Designing a minibinder for a Reichenbachiella receiver domain

The target is a response regulator receiver domain-containing protein from Reichenbachiella, possibly just one domain of it.

Target sequence: MLRKALIVDDEDDIGLMVSRILTKEGLQAEHVNRIAAAKDKVQDGEYQAYLLDLNLPDGTGFDLIPLIRAQSPNARVIVISAHDGVYEMERVAQEKVHTFIKKPFTKSQIIEAIQGLEVQ

Starting binder, 67 residues long: PTREEKLRAIDVLFDGDGVSRLTPAQFERVVEIGPLIFRLEGFTEFTDAELEAKARARIEELLRAAQ

Predicted starting complex, target first:
């Protein structure tokens, strides 16, 4: 079974690039560009990793984290965001986000964020 | 650019994957798409011409490394 990741980012070119990086590392990757679509995926699918943008057209990516934790308590949450202010970093720590990546990201940061990810 | 063209450019510029199989037209298309790819990596203070030159240089370097 391949490890599976969900990417939530409203910039489709970022979704494409991150998806391709993850696929080359042997993951299955899916991308959605709105929180509403991400909620459906959290309910329907089992993902080992979630790569979340915080600033989406229909709200904040932080709102997905409680839903992810309820469905998959051990899933890895990775945040990719243009904003690293005090509020964002406090929420990142509070929600036990595995990795925070400030945009713009590098390929190495994405690869490092999914190191040690296991199929359950 | 089409989804296929973007994926080829990503594969070539990030990994060198497929670089040896580029036709001349595909080579020039990857160069043309290079600014899109590089700006997502944060090269936002550069002109399209500068980023196209960067893409060309990277492809040429990757081709040399593949030999």
């Amino acid at each position: 079974m391949l490890r599976k990741a969900l990417i939530v980012d409203d910039e489709d070119d970022i979704g494409l690039m991150v998806s391709r990086i993850l696929t080359k590392e042997g993951l299955q990757a899916e991308h959605v560009n709105r929180i509403a679509a991400a909620k459906d995926k959290v309910q329907d699918g089992e993902y080992q990793a979630y790569l979340l943008d915080l600033n989406l057209p229909d709200g904040t990516g932080f709102d997905l984290i409680p839903l992810i934790r309820a469905q998959s308590p051990n899933a890895r949450v990775i945040v990719i965001s243009a904003h690293d202010g005090v509020y964002e970093m406090e929420r990142v720590a509070q929600e036990k986000v595995h990795t925070f990546i400030k945009k713009p990201f590098t390929k190495s940061q994405i690869i490092e964020a999914i190191q040690g990810l296991e199929v359950q | 650019p089409t989804r296929e063209e973007k994926l080829r450019a990503i594969d070539v510029l990030f990994d060198g994957d497929g670089v040896s199989r580029l036709t001349p037209a595909q080579f020039e298309r990857v160069v043309e798409i290079g600014p899109l790819i590089f700006r997502l990596e944060g090269f936002t203070e550069f002109t399209d011409a500068e980023l196209e030159a960067k893409a060309r240089a990277r492809i040429e370097e990757l081709l040399r490394a593949a030999q």

The site includes the target's helical residues D13, I14, L16, M17, R20, I21, K24 and K107, and its loop residues E11, K103, P104, F105 and T106. Every structure and outcome here is computed, and none is measured.

Each design alters the best binder so far, called the reference, and its changes are kept only if it becomes the new reference. Target residues are always identified as such; all others are the binder's.

1. In the first helix, D11 forms a salt bridge with target R20. Could D to L at position 11 boost affinity? No, it is predicted to reduce binding greatly. The binder can no longer be placed reliably on the target, probably because leucine has no charge to pair with the arginine.

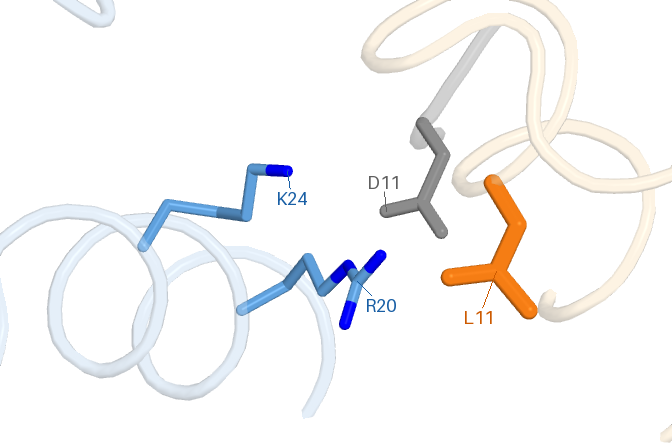
D to L at position 11, with the old side chain in gray, the new one in orange, and target R20 and K24 in blue. Only one of the repeated predictions is pictured each time, with dashes for its possible hydrogen bonds; the description keeps to bonds found in a majority of the models.

2. D11 pairs with target R20, and D15, a helical turn along, with target K107. Is binding impaired by D to G at position 11 with D to A at position 15? Yes, severely, in the prediction. No dependable bound arrangement emerges. Neither replacement can form a salt bridge, and glycine may also loosen the helix.

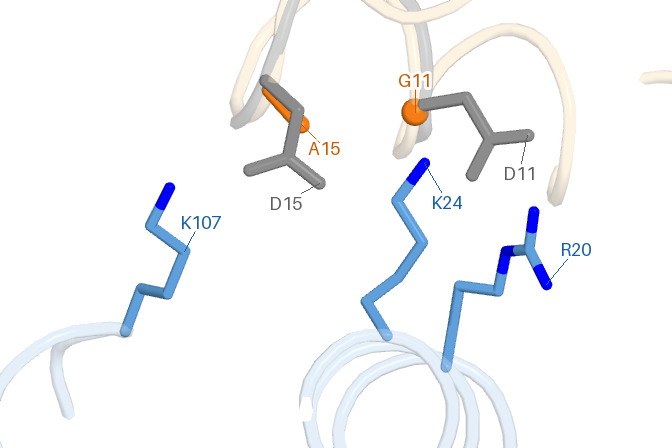
D to G at position 11 and D to A at position 15, overlaid on the earlier pose, with target R20, K24 and K107.

3. D15 pairs with target K107, while E41 in the second helix only grazes target P104 and F105. What do D to N at position 15 and E to M at position 41 do to affinity? They raise predicted affinity, and this design becomes the reference. N15 rests against target I21 and has a backbone hydrogen bond to target K107. M41 meets target M17, and its backbone bonds to that of target F105. F14 now reaches target F105 and T106, and L40 reaches target E11, although R3 and K6 leave target L16 and I10 leaves target R20. The binder seems to settle toward the target's loops, but neither change can take sole credit.

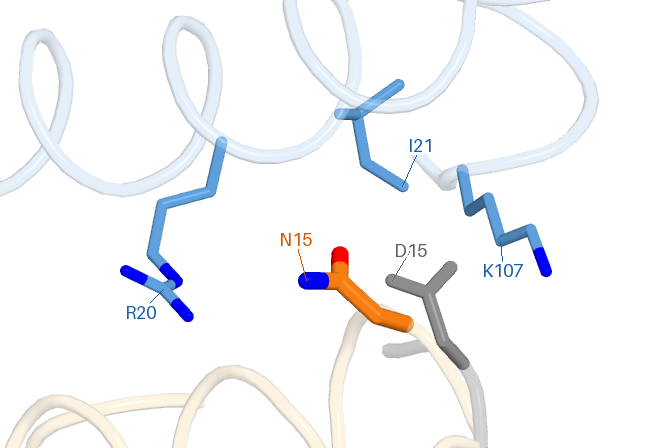
D to N at position 15, with the old binder overlaid on the new pose, beside target R20, I21 and K107.

4. D11 still pairs with target R20, and the loop residue F43 lies against target P104. Are D to W at position 11 and F to Y at position 43 together a help, a hindrance or neither? A major hindrance to predicted binding. The binder's placement becomes uncertain. Losing the aspartate is a plausible cause, given the result with leucine.

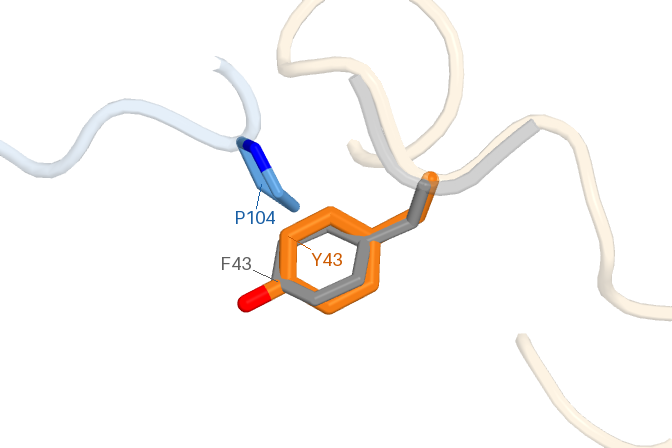
F to Y at position 43, overlaid on the earlier pose, with target P104.

5. K6 leans on target D13 and forms a salt bridge with it, while M41 contacts target M17 and the backbone of target F105. Should K to R at position 6 with M to E at position 41 count as a gain-of-binding variant? No, it is expected to lose much of its binding. R6 keeps the bridge but not the close packing, E41 keeps the methionine's contacts, and N15 slips off target I21. A charge beside the nonpolar target M17 may be costly, though the arginine could also be responsible.

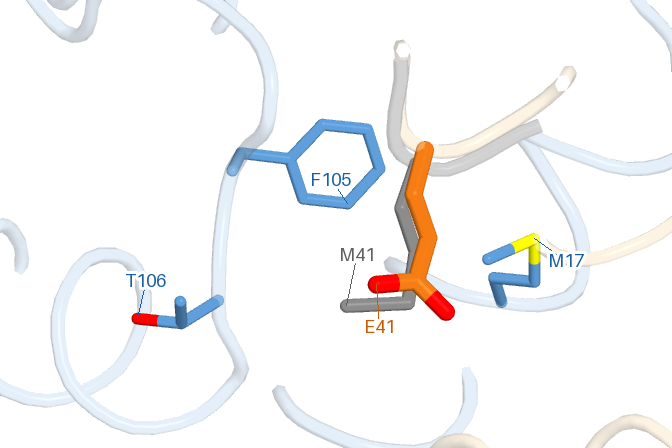
M to E at position 41, with target M17, F105 and T106.

6. M41 touches target M17 and bonds to the backbone of target F105. Could M to V at position 41 strengthen binding? No, modelled binding weakens. Valine keeps these contacts and also nestles against target F105, while N15 shifts its packing from target I21 to target K107. The contacts offer no clear explanation, but a short, beta-branched residue may suit this helix less well.

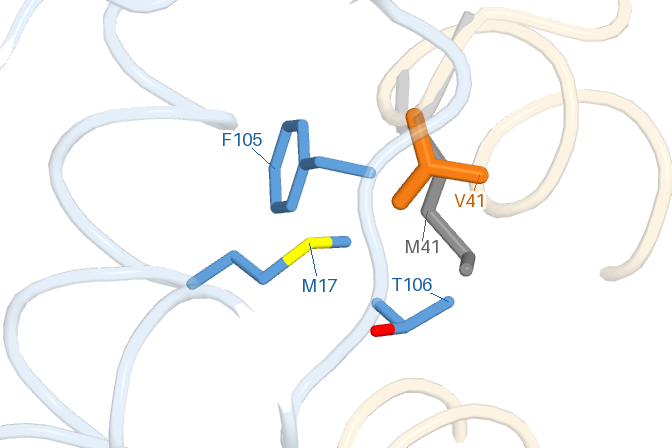
M to V at position 41, with target M17, F105 and T106.

7. F43 lies against target P104. Is binding impaired by F to Y at position 43 alone? Not at all; predicted binding is enhanced, and Y43 joins N15 and M41 in the reference. Tyrosine meets the same proline, so the contacts do not reveal why its hydroxyl helps. The result does point to the tryptophan as the problem in design 4.

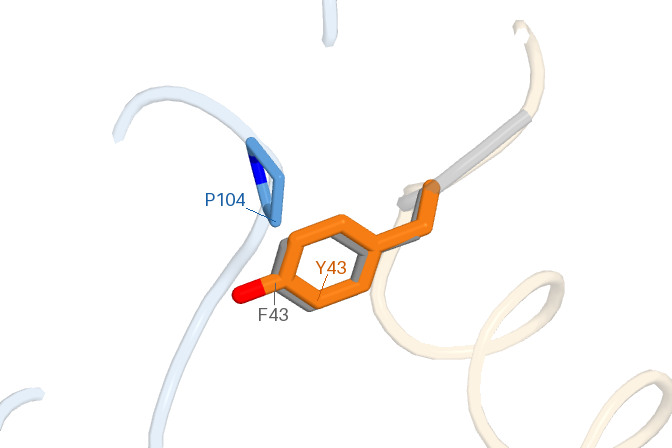
F to Y at position 43, with target P104.

8. K6 pairs with target D13, and L40 sits among target E11, D13, I14 and M17. What do K to L at position 6 and L to A at position 40 do to affinity? They lower computed affinity sharply. L6 touches target L16 instead, A40 reaches only target D13, and I37 comes against target M17. The lost salt bridge and the space left by the smaller alanine could both contribute.

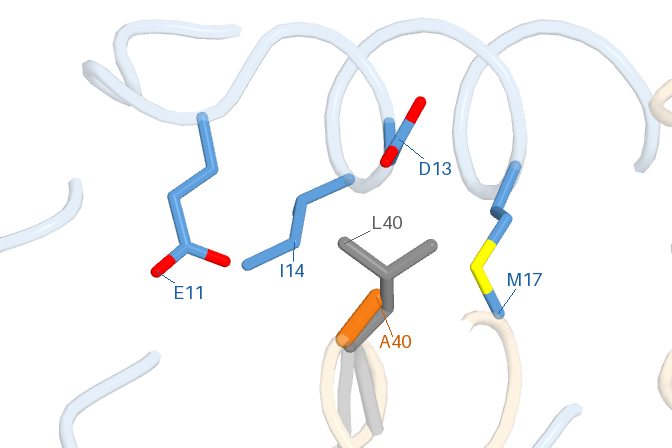
L to A at position 40, with target E11, D13, I14 and M17.

9. K6 engages target D13, and Y43 covers target P104. What is the verdict on K to R at position 6 with Y to M at position 43? A serious hindrance, by prediction. There is no trustworthy complex to inspect. Arginine also featured in design 5, which casts suspicion on it despite its conserved charge, but neither design isolates it.

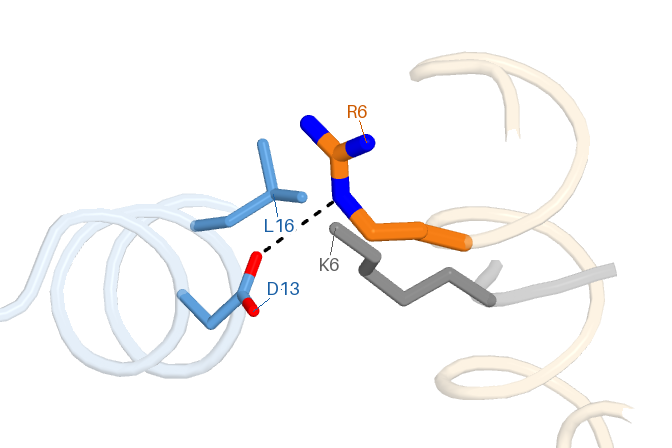
K to R at position 6, with target D13 and L16.

10. N15 touches target I21 and has a backbone hydrogen bond to target K107. Should N to I at position 15 be considered a gain-of-binding change? Yes, the predicted gain is large, and I15 enters the reference. Isoleucine keeps these contacts and adds packing against target R20 and K24. Arginine and lysine have long hydrocarbon stems, which together with target I21 probably form a patch that welcomes a nonpolar side chain.

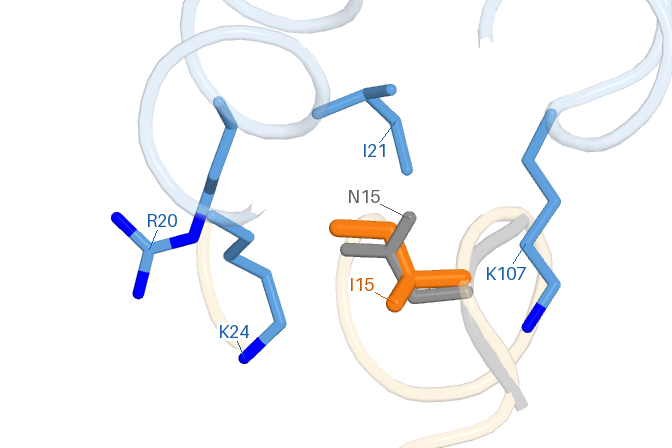
N to I at position 15, with target R20, I21, K24 and K107.

11. L7 lies across target L16 and R20, and D11 pairs with that arginine. Could L to D at position 7 with D to E at position 11 boost affinity? No, binding is expected to fall. Both new acids form salt bridges with target R20, and R3 gains one with target D13. However, packing is lost between K6 and target D13, I10 and target L16, and I15 and target R20. The added charge pairs apparently cannot make up for a looser fit.

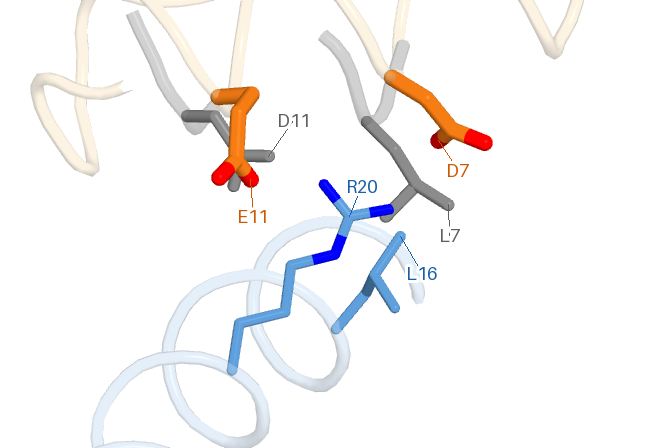
L to D at position 7 and D to E at position 11, with target L16 and R20.

12. I15 fits against target R20, I21 and K24, with a backbone hydrogen bond to target K107. Is binding impaired by I to D at position 15? Yes, modelled binding is impaired. Aspartate keeps the hydrogen bond, touches target I21 and K107, and forms salt bridges with target K24 and K107, but loses target R20. D11 also pairs with target K24. Nonpolar packing seems worth more here than these bridges, perhaps because a carboxylate is costly to strip of water.

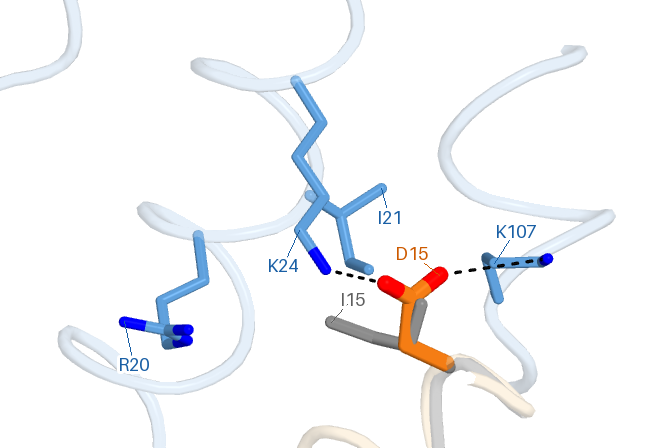
I to D at position 15, with target R20, I21, K24 and K107.

13. L7 contacts target L16 and R20, while the loop residue D17 forms a salt bridge with target K24. What do L to D at position 7 and D to W at position 17 do to affinity? They lower it steeply in the prediction, leaving no well-defined binding mode. One change removes a nonpolar side chain and the other a charge partner, and their shares of the loss cannot be separated.

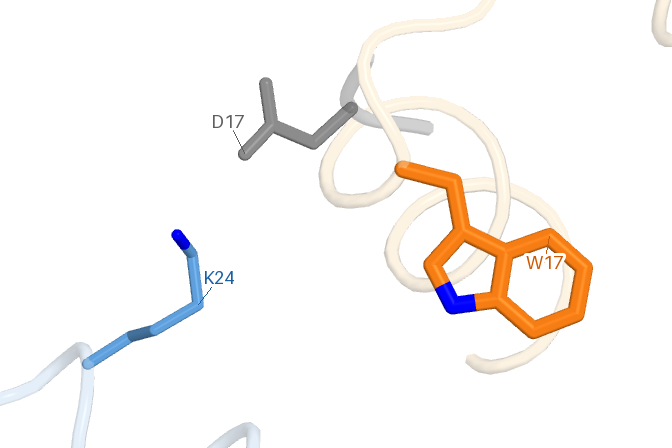
D to W at position 17, overlaid on the earlier pose, with target K24.

14. I10 rests on target L16 and M17, and Y43 on target P104. Do I to N at position 10 and Y to K at position 43 help, hinder or do neither? They greatly hinder predicted binding, and the binder finds no convincing position. Asparagine is probably a poor match for the target's leucine and methionine, though the lysine may add to the damage.

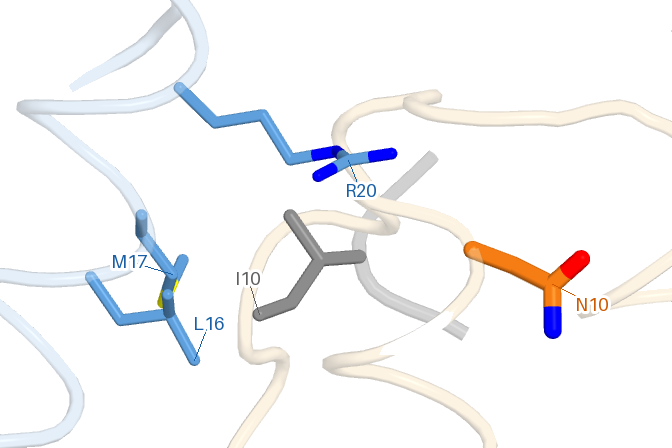
I to N at position 10, overlaid on the earlier pose, with target L16, M17 and R20.

15. D11 holds its salt bridge with target R20. Is D to Y at position 11 a gain-of-binding change? No, the computed loss is large. Tyrosine lies against target R20, while L7 loses its contact with that residue. As in the other designs with an uncharged residue here, the missing charge pair is the likely cause.

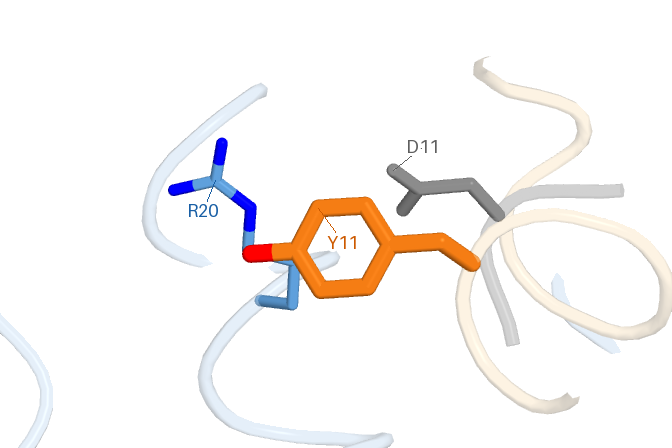
D to Y at position 11, with target R20.

16. R3 only brushes target L16, and I37 is at the edge of contact with target M17. Could R to L at position 3 with I to V at position 37 improve binding? No, it is predicted to reduce it. L3 now sits against target L16, and V37 remains marginal. These contacts do not account for the decline.

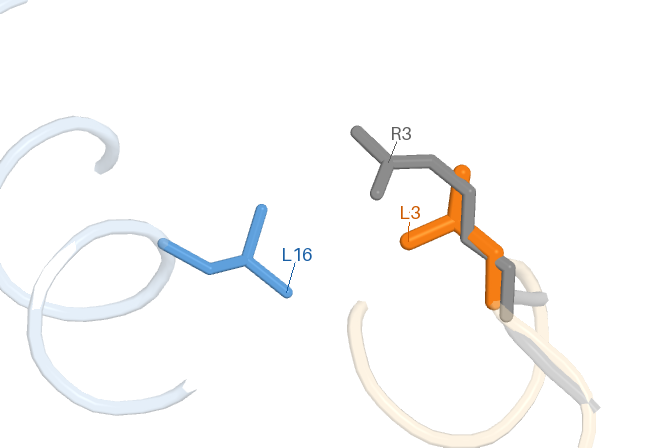
R to L at position 3, with target L16.

17. Y43 lies on target P104. Is binding impaired by Y to L at position 43? No, predicted binding is roughly preserved, and the reference keeps tyrosine. Leucine makes no lasting target contact, L40 leaves target E11, and M41 loses its backbone bond to target F105. Meanwhile K6 gains target L16 and I10 gains target R20, so a shift toward the target's helix may compensate.

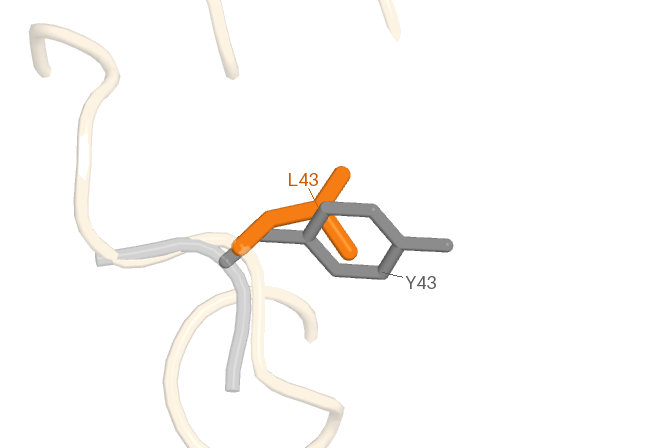
Y to L at position 43, with the old binder overlaid on the new pose and no target residue near enough to draw.

18. L7 spans target L16 and R20. What does L to R at position 7 do to affinity? It lowers expected affinity. The leucine's packing disappears and a positive charge sits close to target R20, so repulsion probably compounds the lost nonpolar contact.

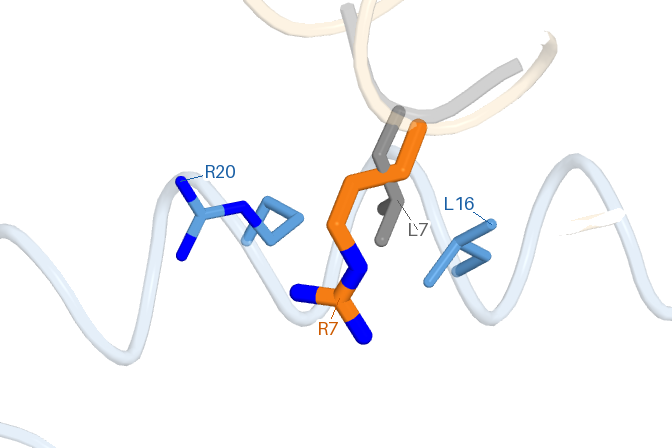
L to R at position 7, with target L16 and R20.

19. L40 is tucked among target E11, D13, I14 and M17, and M41 bonds to the backbone of target F105. What is the verdict on L to M at position 40 with M to F at position 41? A large hindrance to modelled binding. No reliable complex is obtained. A longer chain beside a bulky ring may crowd this part of the site, but either change could dominate.

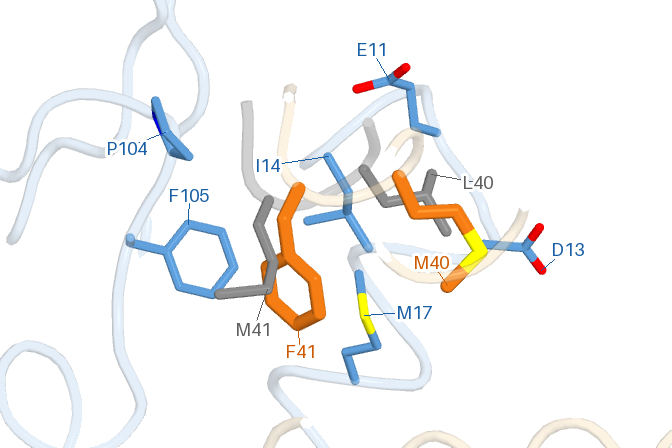
L to M at position 40 and M to F at position 41, with target E11, D13, I14, M17, P104 and F105.

The best binder overall is design 10. Relative to the start, it carries D to I at position 15, E to M at position 41 and F to Y at position 43. It is predicted to bind far better, and its interface is modelled with confidence.

Final sequence: PTREEKLRAIDVLFIGDGVSRLTPAQFERVVEIGPLIFRLMGYTEFTDAELEAKARARIEELLRAAQ

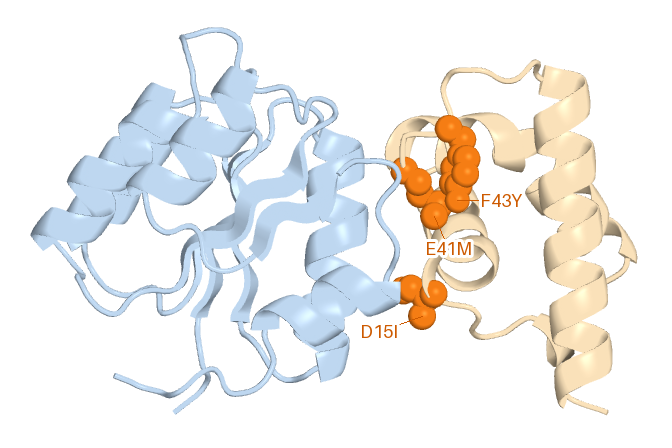
The final complex, with the target in pale blue, the binder in pale orange, and side chains that differ from the start as orange spheres.

The predictions favor a nonpolar face on the binder's first helix, where L7, I10, F14 and I15 cover target L16, M17, R20 and I21. F14 also reaches target F105, T106 and K107, though no design tests it. Around this face belong complementary charges, most clearly D11 opposite target R20. K6 opposite target D13 and D17 opposite target K24 also look worth keeping, on the weaker evidence of combined changes.

In the second helix, the predictions favor leucine at position 40 against target E11, D13, I14 and M17, and methionine at position 41, whose backbone bonds to target F105. At position 43, tyrosine beside target P104 is preferred to phenylalanine, although leucine does about as well as tyrosine. They argue against an uncharged residue at position 11, a charged one at position 7, and giving up nonpolar packing at position 15 for extra salt bridges.